The target was the endoribonuclease GhoS. The binding site lay on a largely helical surface and its adjoining loops, and the binder was an antibody Fv.

Target sequence: MSQSATTCFVVTFRYQEEGLADLAKLTGQLTLQGFVTSVADENGVPHELGSNSFALITPLDQEDVRQLAQKLGQVALGKAPEADIVTYEDYVKRLHTDT

Starting binder: VH: QVQLQESGPGLVKPSETLSLTCSISGVSISGSFWSWIRQSPGKGLEWIGYILHKIFTNYNPSLKSRLTISVDTSKNQFSLKITSVTAADTAVYYCASDDDEELSIFAYWGQGTPVTVSS VL: EIVLTQSPATLSVSPGGRASLSCRASQSVNNLFSWYQQKPGQAPRLVIYGVSNRATDISPRFSGSRSGTDFNLTISRMQSGDFAVYFCQQQSSDSATFGQGTKLEIK

Residues are numbered sequentially along each chain, with H: marking the heavy chain, L: the light chain and no prefix the target. All structures and binding effects described here were computed, and none was measured.

In round 1, binding was examined for L:N31Y + L:L32R, and the predicted result was a loss relative to the starting design. L:Asn31 had grazed Gly78, and L:Leu32 had rested on Val75 and Gly78. The variant could not be placed reliably, but two larger side chains may have crowded this helix end.

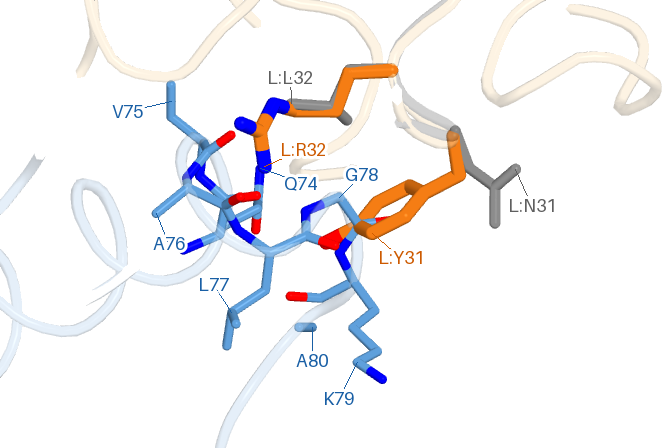
L:N31Y + L:L32R beside target residues Gln74 to Ala80, overlaid on the earlier pose, with old side chains in gray, new ones in orange and target residues in blue. Dashes in these pictures mark polar contacts in a single prediction; some don't hold up in repeat predictions, and the text doesn't count them.

Were the binder to take on H:Y50H + H:L52Y + L:N30L, round 2 predicted, it would lose binding. H:Tyr50 had brushed Gln29, H:Leu52 had lain against Leu68, Lys71 and Leu72, and L:Asn30 had hydrogen-bonded to the Val75 backbone. No dependable pose emerged, although a leucine side chain could not have kept that bond.

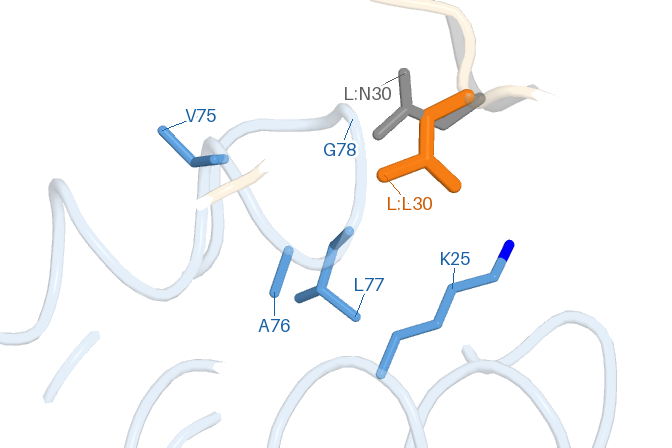
L:N30L near Lys25 and Val75 to Gly78, overlaid on the earlier pose.

The round 3 sequence, containing H:F33L + L:L32V + L:D94N, was predicted to bind more loosely. H:Phe33 and L:Leu32 had both covered Val75, while L:Asp94 had only skimmed Gln29. Shrinking two hydrophobic contacts at once may have been costly, though the new pose was too uncertain to tell.

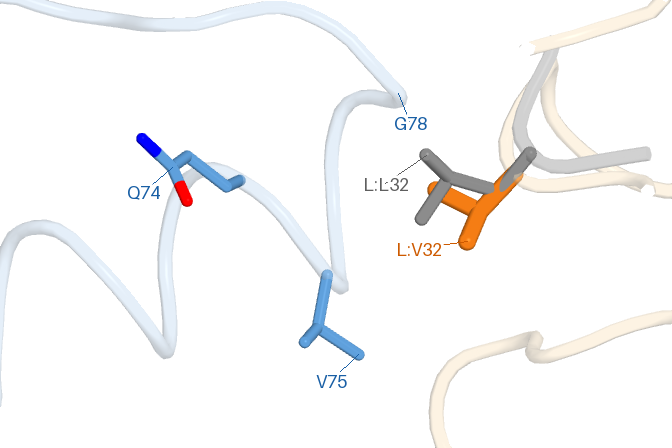
L:L32V with Gln74, Val75 and Gly78.

Given H:S32G + L:N30Y + L:S93F in round 4, computed binding dropped. H:Ser32 had been marginal at Lys71, but the other substitutions put aromatic rings in place of the L:Asn30 bond to Val75 and the small L:Ser93 against Gln29. Crowding was plausible, with no reliable pose to confirm it.

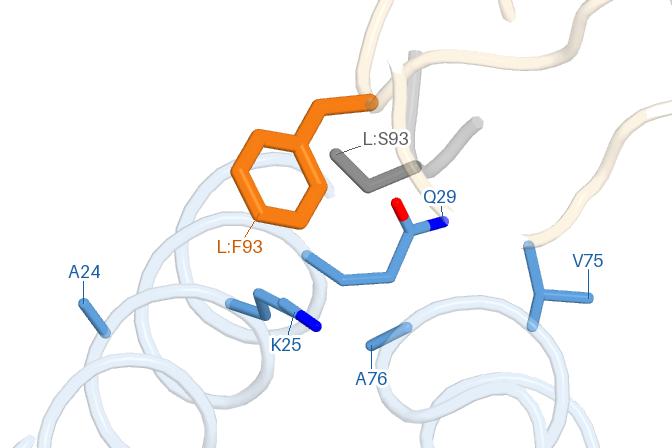
L:S93F with Lys25, Gln29, Val75 and neighbouring residues.

In round 5, the H:D100E + L:S93A variant's modelled engagement likely remained steady. H:Glu100 did not keep the salt bridge that H:Asp100 had made with Lys71, and L:Ala93 sat only lightly against Gln29 and Val75. Neither that bridge nor the serine hydroxyl appeared essential, and the substitutions were not retained.

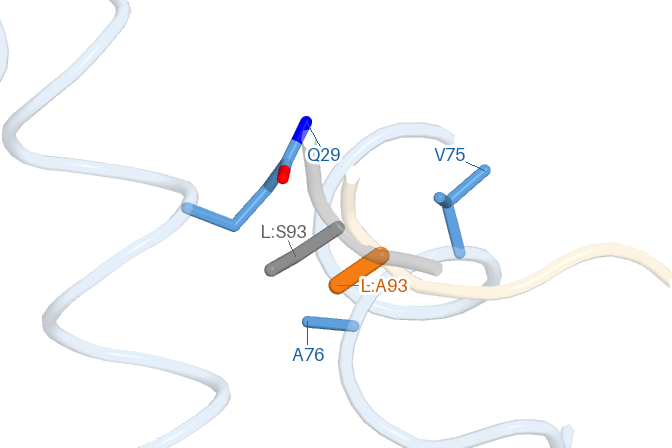
L:S93A with Gln29, Val75 and Ala76.

Carrying H:L52I + L:D94N in round 6, the binder was predicted to be probably no different from the running best. H:Ile52 kept Leu68 and Lys71 but lost Leu72, and L:Asn94 no longer reached Gln29. H:Phe56 picked up Leu72, and new hydrogen bonds to Asp64 and Gln67 may also have compensated. Neither substitution was kept.

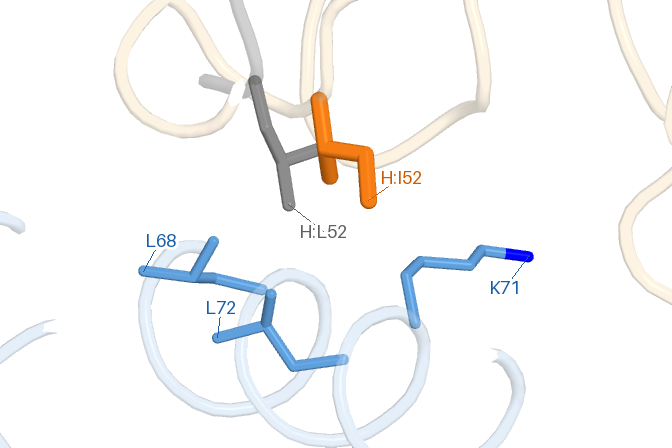
H:L52I with Leu68, Lys71 and Leu72.

Round 7 examined H:D100E + L:N31P + L:D94N, and the computed result was a loss of binding. No trustworthy pose was obtained. The first and third substitutions had appeared in neutral variants, so suspicion fell on proline, which could have distorted the loop beside Gly78.

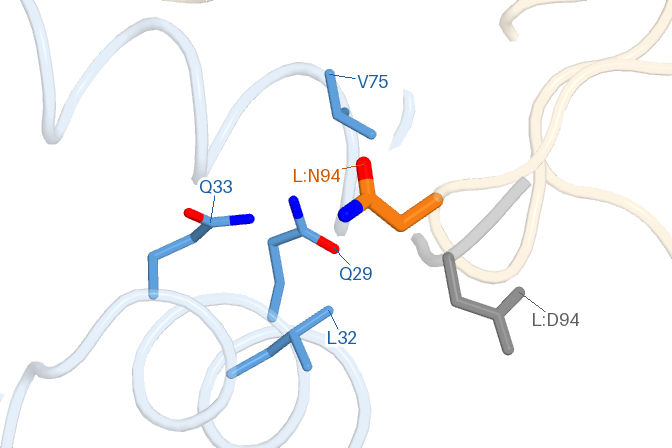
L:D94N with Gln29, Leu32, Gln33 and Val75.

Were the binder to take on L:L32N, the expected result in round 8 would be improved binding. Where leucine had simply rested on Val75 and Gly78, asparagine hydrogen-bonded to the backbone of Gln74 and Val75, and L:Asn30 gained a bond to the Ala76 backbone. Helix ends expose backbone carbonyls, which probably suited a compact amide better than a bulky hydrocarbon. This variant became the running best.

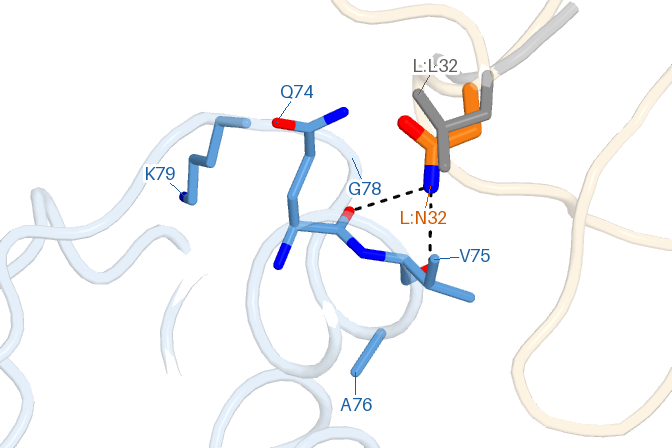
L:L32N with Gln74, Val75, Ala76, Gly78 and Lys79.

The round 9 sequence, containing H:N58S + L:Q91M, bound more tightly in the model and was carried forward. H:Ser58 gave up a faint contact with Gln33. L:Met91 lay against Val75 as glutamine had, arguably a better match for that nonpolar side chain. Hydrogen bonds also appeared from L:Asp94 to Gln29 and from the H:Leu103 backbone to Gln74. The two substitutions' contributions could not be separated.

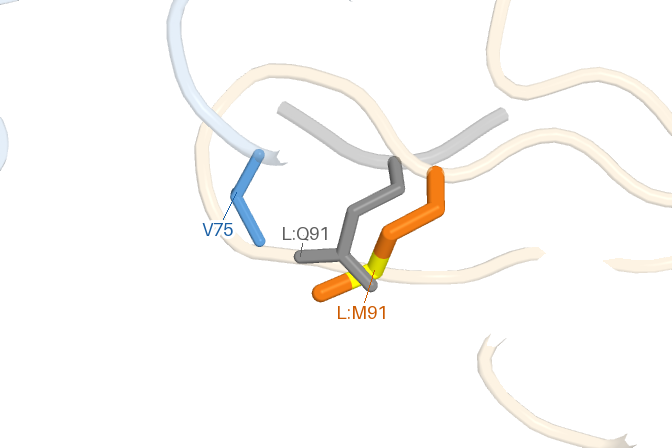
L:Q91M with Val75.

Given H:F33L + H:W34G + L:S93A in round 10, predicted binding dropped sharply, leaving no credible pose. Only H:Phe33, on Lys71 and Val75, had held steady target contacts. However, a tryptophan at H:34 typically supports the antibody core, so glycine there may have destabilized the binder itself.

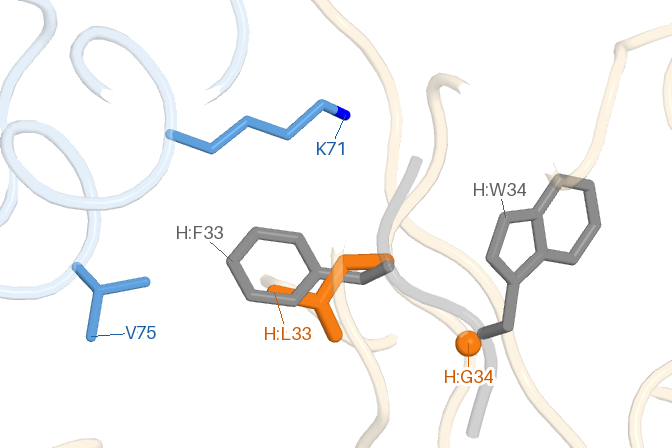
H:F33L + H:W34G with Lys71 and Val75.

In round 11, the L:N32A + L:V51A + L:S92G variant's modelled engagement likely intensified, and it became the running best. L:Ala32 traded the remaining asparagine bond to Gln74 for light contacts with Lys25 and Val75 to Gly78, while L:51 stayed off the target. L:Gly92 gained a backbone hydrogen bond to Gln29. Elsewhere, H:Ile105 met Val75, H:Phe33 met Leu72 and H:Leu103 met Lys79, although two other hydrogen bonds were lost. Smaller side chains may together have let the binder settle more closely.

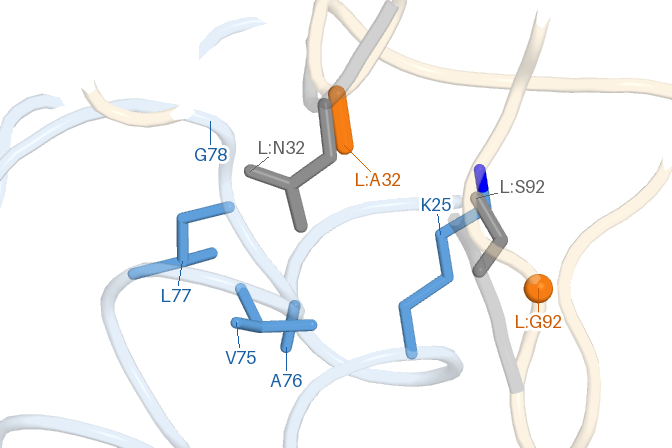
L:N32A + L:S92G near Lys25 and Val75 to Gly78, with the old binder overlaid on the new pose.

Carrying H:F56H + L:G92A + L:S93T in round 12, the binder was predicted to be probably much weaker than the running best. H:Phe56 had covered Gln33, Leu60 and Leu68, and the backbones of L:Gly92 and L:Ser93 had bonded to Gln29. The variant's pose was unresolved, but histidine was a more polar partner for the leucines, and added bulk may have disturbed the light-chain loop.

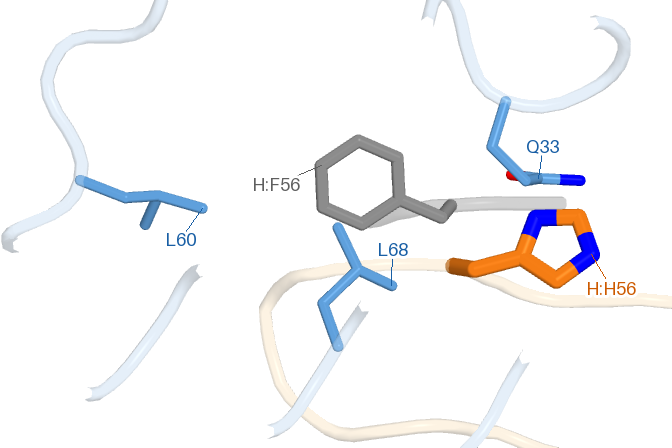
H:F56H with Gln33, Leu60 and Leu68.

Round 13 examined H:F33L + H:I55G + L:V29Q, and the predicted result was a gain over the running best, which it replaced. L:Val29 had only grazed Ala21 and Lys25, whereas L:Gln29 hydrogen-bonded to Lys25. H:55 made no steady contact before or after, but neighbouring H:Lys54 formed a salt bridge with Asp64, perhaps aided by glycine's flexibility. H:Leu33 kept Lys71 while losing Leu72 and Val75, and a few other heavy-chain contacts lapsed. The new polar pairs presumably outweighed these losses, and leucine at H:33 was evidently tolerable in this setting.

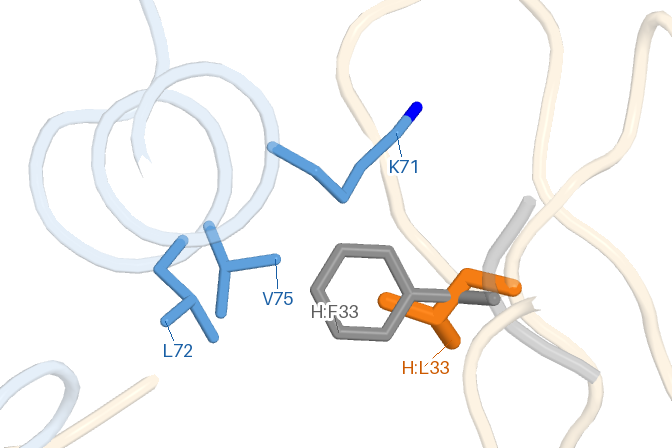
H:F33L with Lys71, Leu72 and Val75.

Were the binder to take on H:S58N + H:D100E + L:S93A, round 14 predicted no change in binding. H:Asn58 leaned more firmly on Leu32, H:100 stayed marginal at Lys71, and L:Ala93 preserved both backbone bonds to Gln29. The reversion at H:58 hinted that L:Met91 had mattered more in round 9. The running best stood.

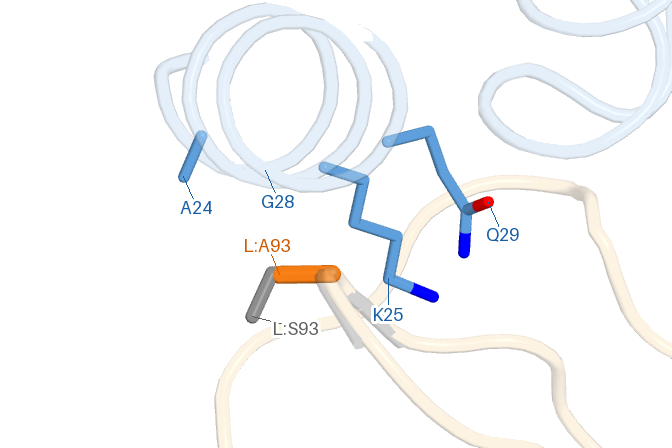
L:S93A with Ala24, Lys25, Gly28 and Gln29.

The round 15 sequence, containing H:S58N + H:I105G + L:G92S, was computed to bind far more loosely. H:58 still only brushed Leu32 and Gln33. H:Gly105 lost the isoleucine's contact with Val75, and L:Ser92 lost the backbone bond to Gln29. Bonds from L:Gln29 to Lys25 and from L:Asn30 to Asp22 and Lys25 also disappeared. Since H:S58N had just been tolerated, one or both of the other substitutions were the likelier cause.

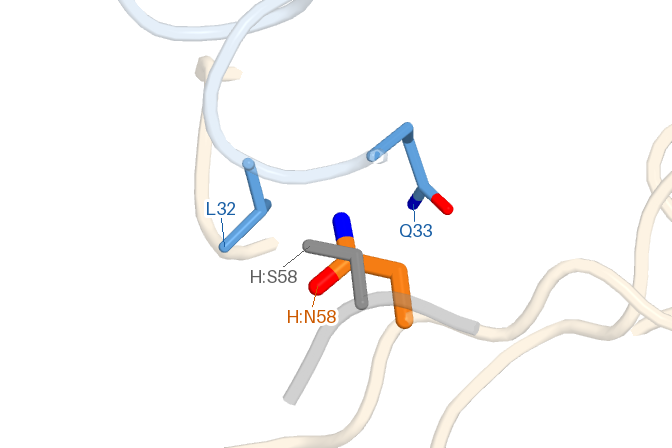
H:S58N with Leu32 and Gln33.

Given H:D100E alone in round 16, predicted binding stayed level. The aspartate had by then been only fleetingly near Lys71, and glutamate made no steady contact, so little seemed at stake. The substitution was not adopted.

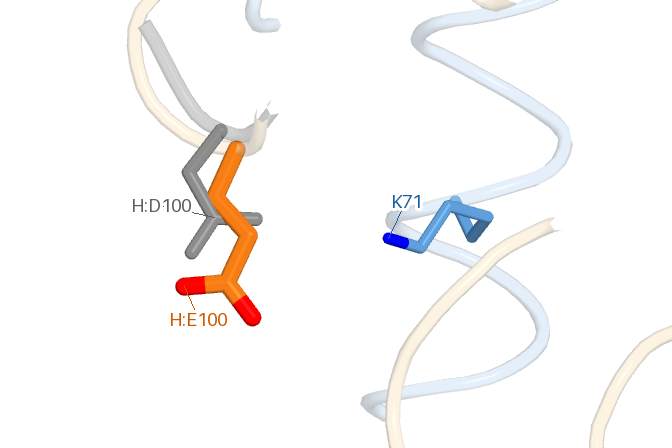
H:D100E with Lys71.

In round 17, the L:S93A variant's modelled engagement likely remained steady. Both hydrogen bonds to Gln29 persisted, as they came from the binder's backbone and needed no hydroxyl. Serine was retained.

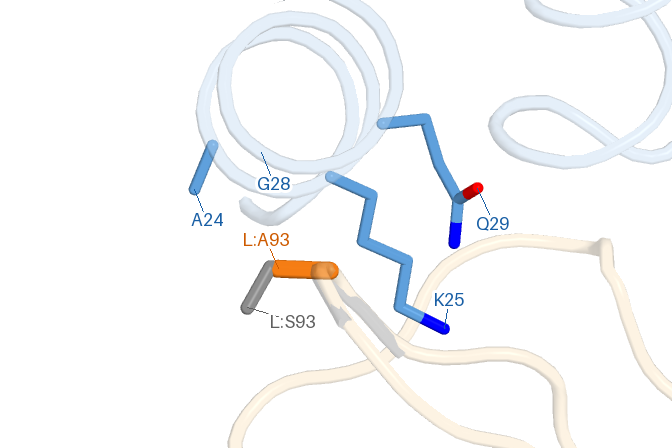
L:S93A with Ala24, Lys25, Gly28 and Gln29.

Carrying H:S32N + H:Y50N + L:D94G in round 18, the binder was predicted to be probably far weaker than the running best. H:Ser32 had no steady contact, but H:Tyr50 had hydrogen-bonded to Gln29 and L:Asp94 had rested on Leu32. The shorter replacements may have forfeited both contacts, although no reliable pose was available to check.

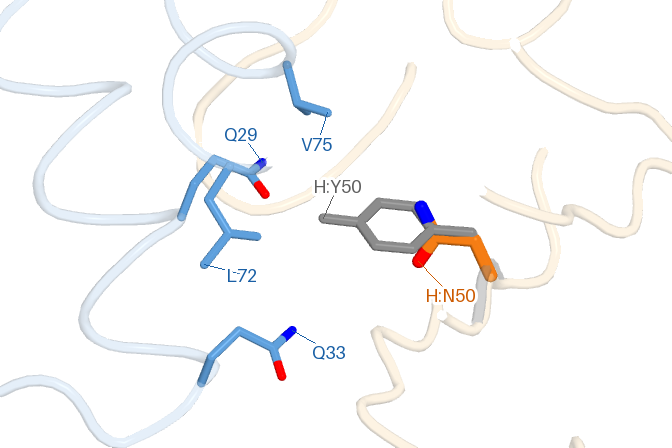
H:Y50N near Gln29, Gln33, Leu72 and Val75, overlaid on the earlier pose.

The best design overall was that of round 13, with a confidently modelled interface and far better predicted binding than the start. It carried H:F33L + H:I55G + H:N58S + L:V29Q + L:L32A + L:V51A + L:Q91M + L:S92G.

Final binder: VH: QVQLQESGPGLVKPSETLSLTCSISGVSISGSLWSWIRQSPGKGLEWIGYILHKGFTSYNPSLKSRLTISVDTSKNQFSLKITSVTAADTAVYYCASDDDEELSIFAYWGQGTPVTVSS VL: EIVLTQSPATLSVSPGGRASLSCRASQSQNNAFSWYQQKPGQAPRLVIYGASNRATDISPRFSGSRSGTDFNLTISRMQSGDFAVYFCQQMGSDSATFGQGTKLEIK

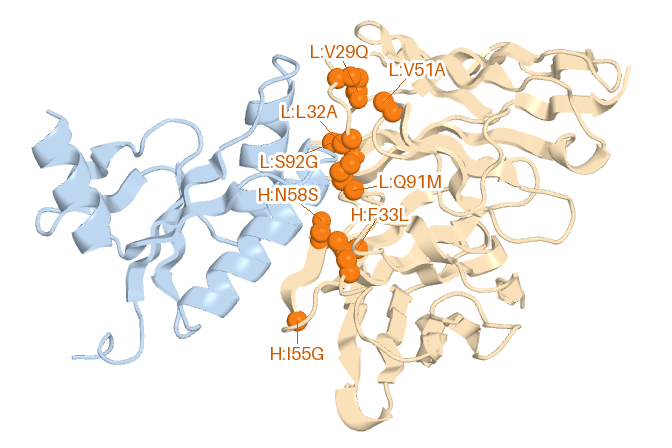
The whole final complex, with the target in pale blue, the binder in pale orange and side chains that differ from the start as orange spheres.

Overall, the predictions favored nonpolar side chains on the target's hydrophobic patches: H:Ile105 and L:Met91 on Val75, H:Phe56 on Leu60 and Leu68, and H:Leu103 on Gly78 to Ala80. Around these they favored amides at L:29, L:30, L:31 and L:90 to bond with Glu18, Asp22 and Lys25, and opposite charges pairing H:Asp98 with Lys71 and H:Lys54 with Asp64. The target's Gln29 was held by H:Tyr50 and the backbone of L:92 and L:93, with glycine preferred at L:92 and either serine or alanine accepted at L:93. Compact asparagine or alanine suited L:32, while H:58 and H:100 tolerated the modest changes tried.

The predictions disfavored variants with bulky residues or proline at L:30 to L:32, larger residues at L:92 or L:93, or replacements for H:Trp34, H:Tyr50, H:Phe56 or H:Ile105. Those warnings all came from combined substitutions, so the individual causes remained inferences.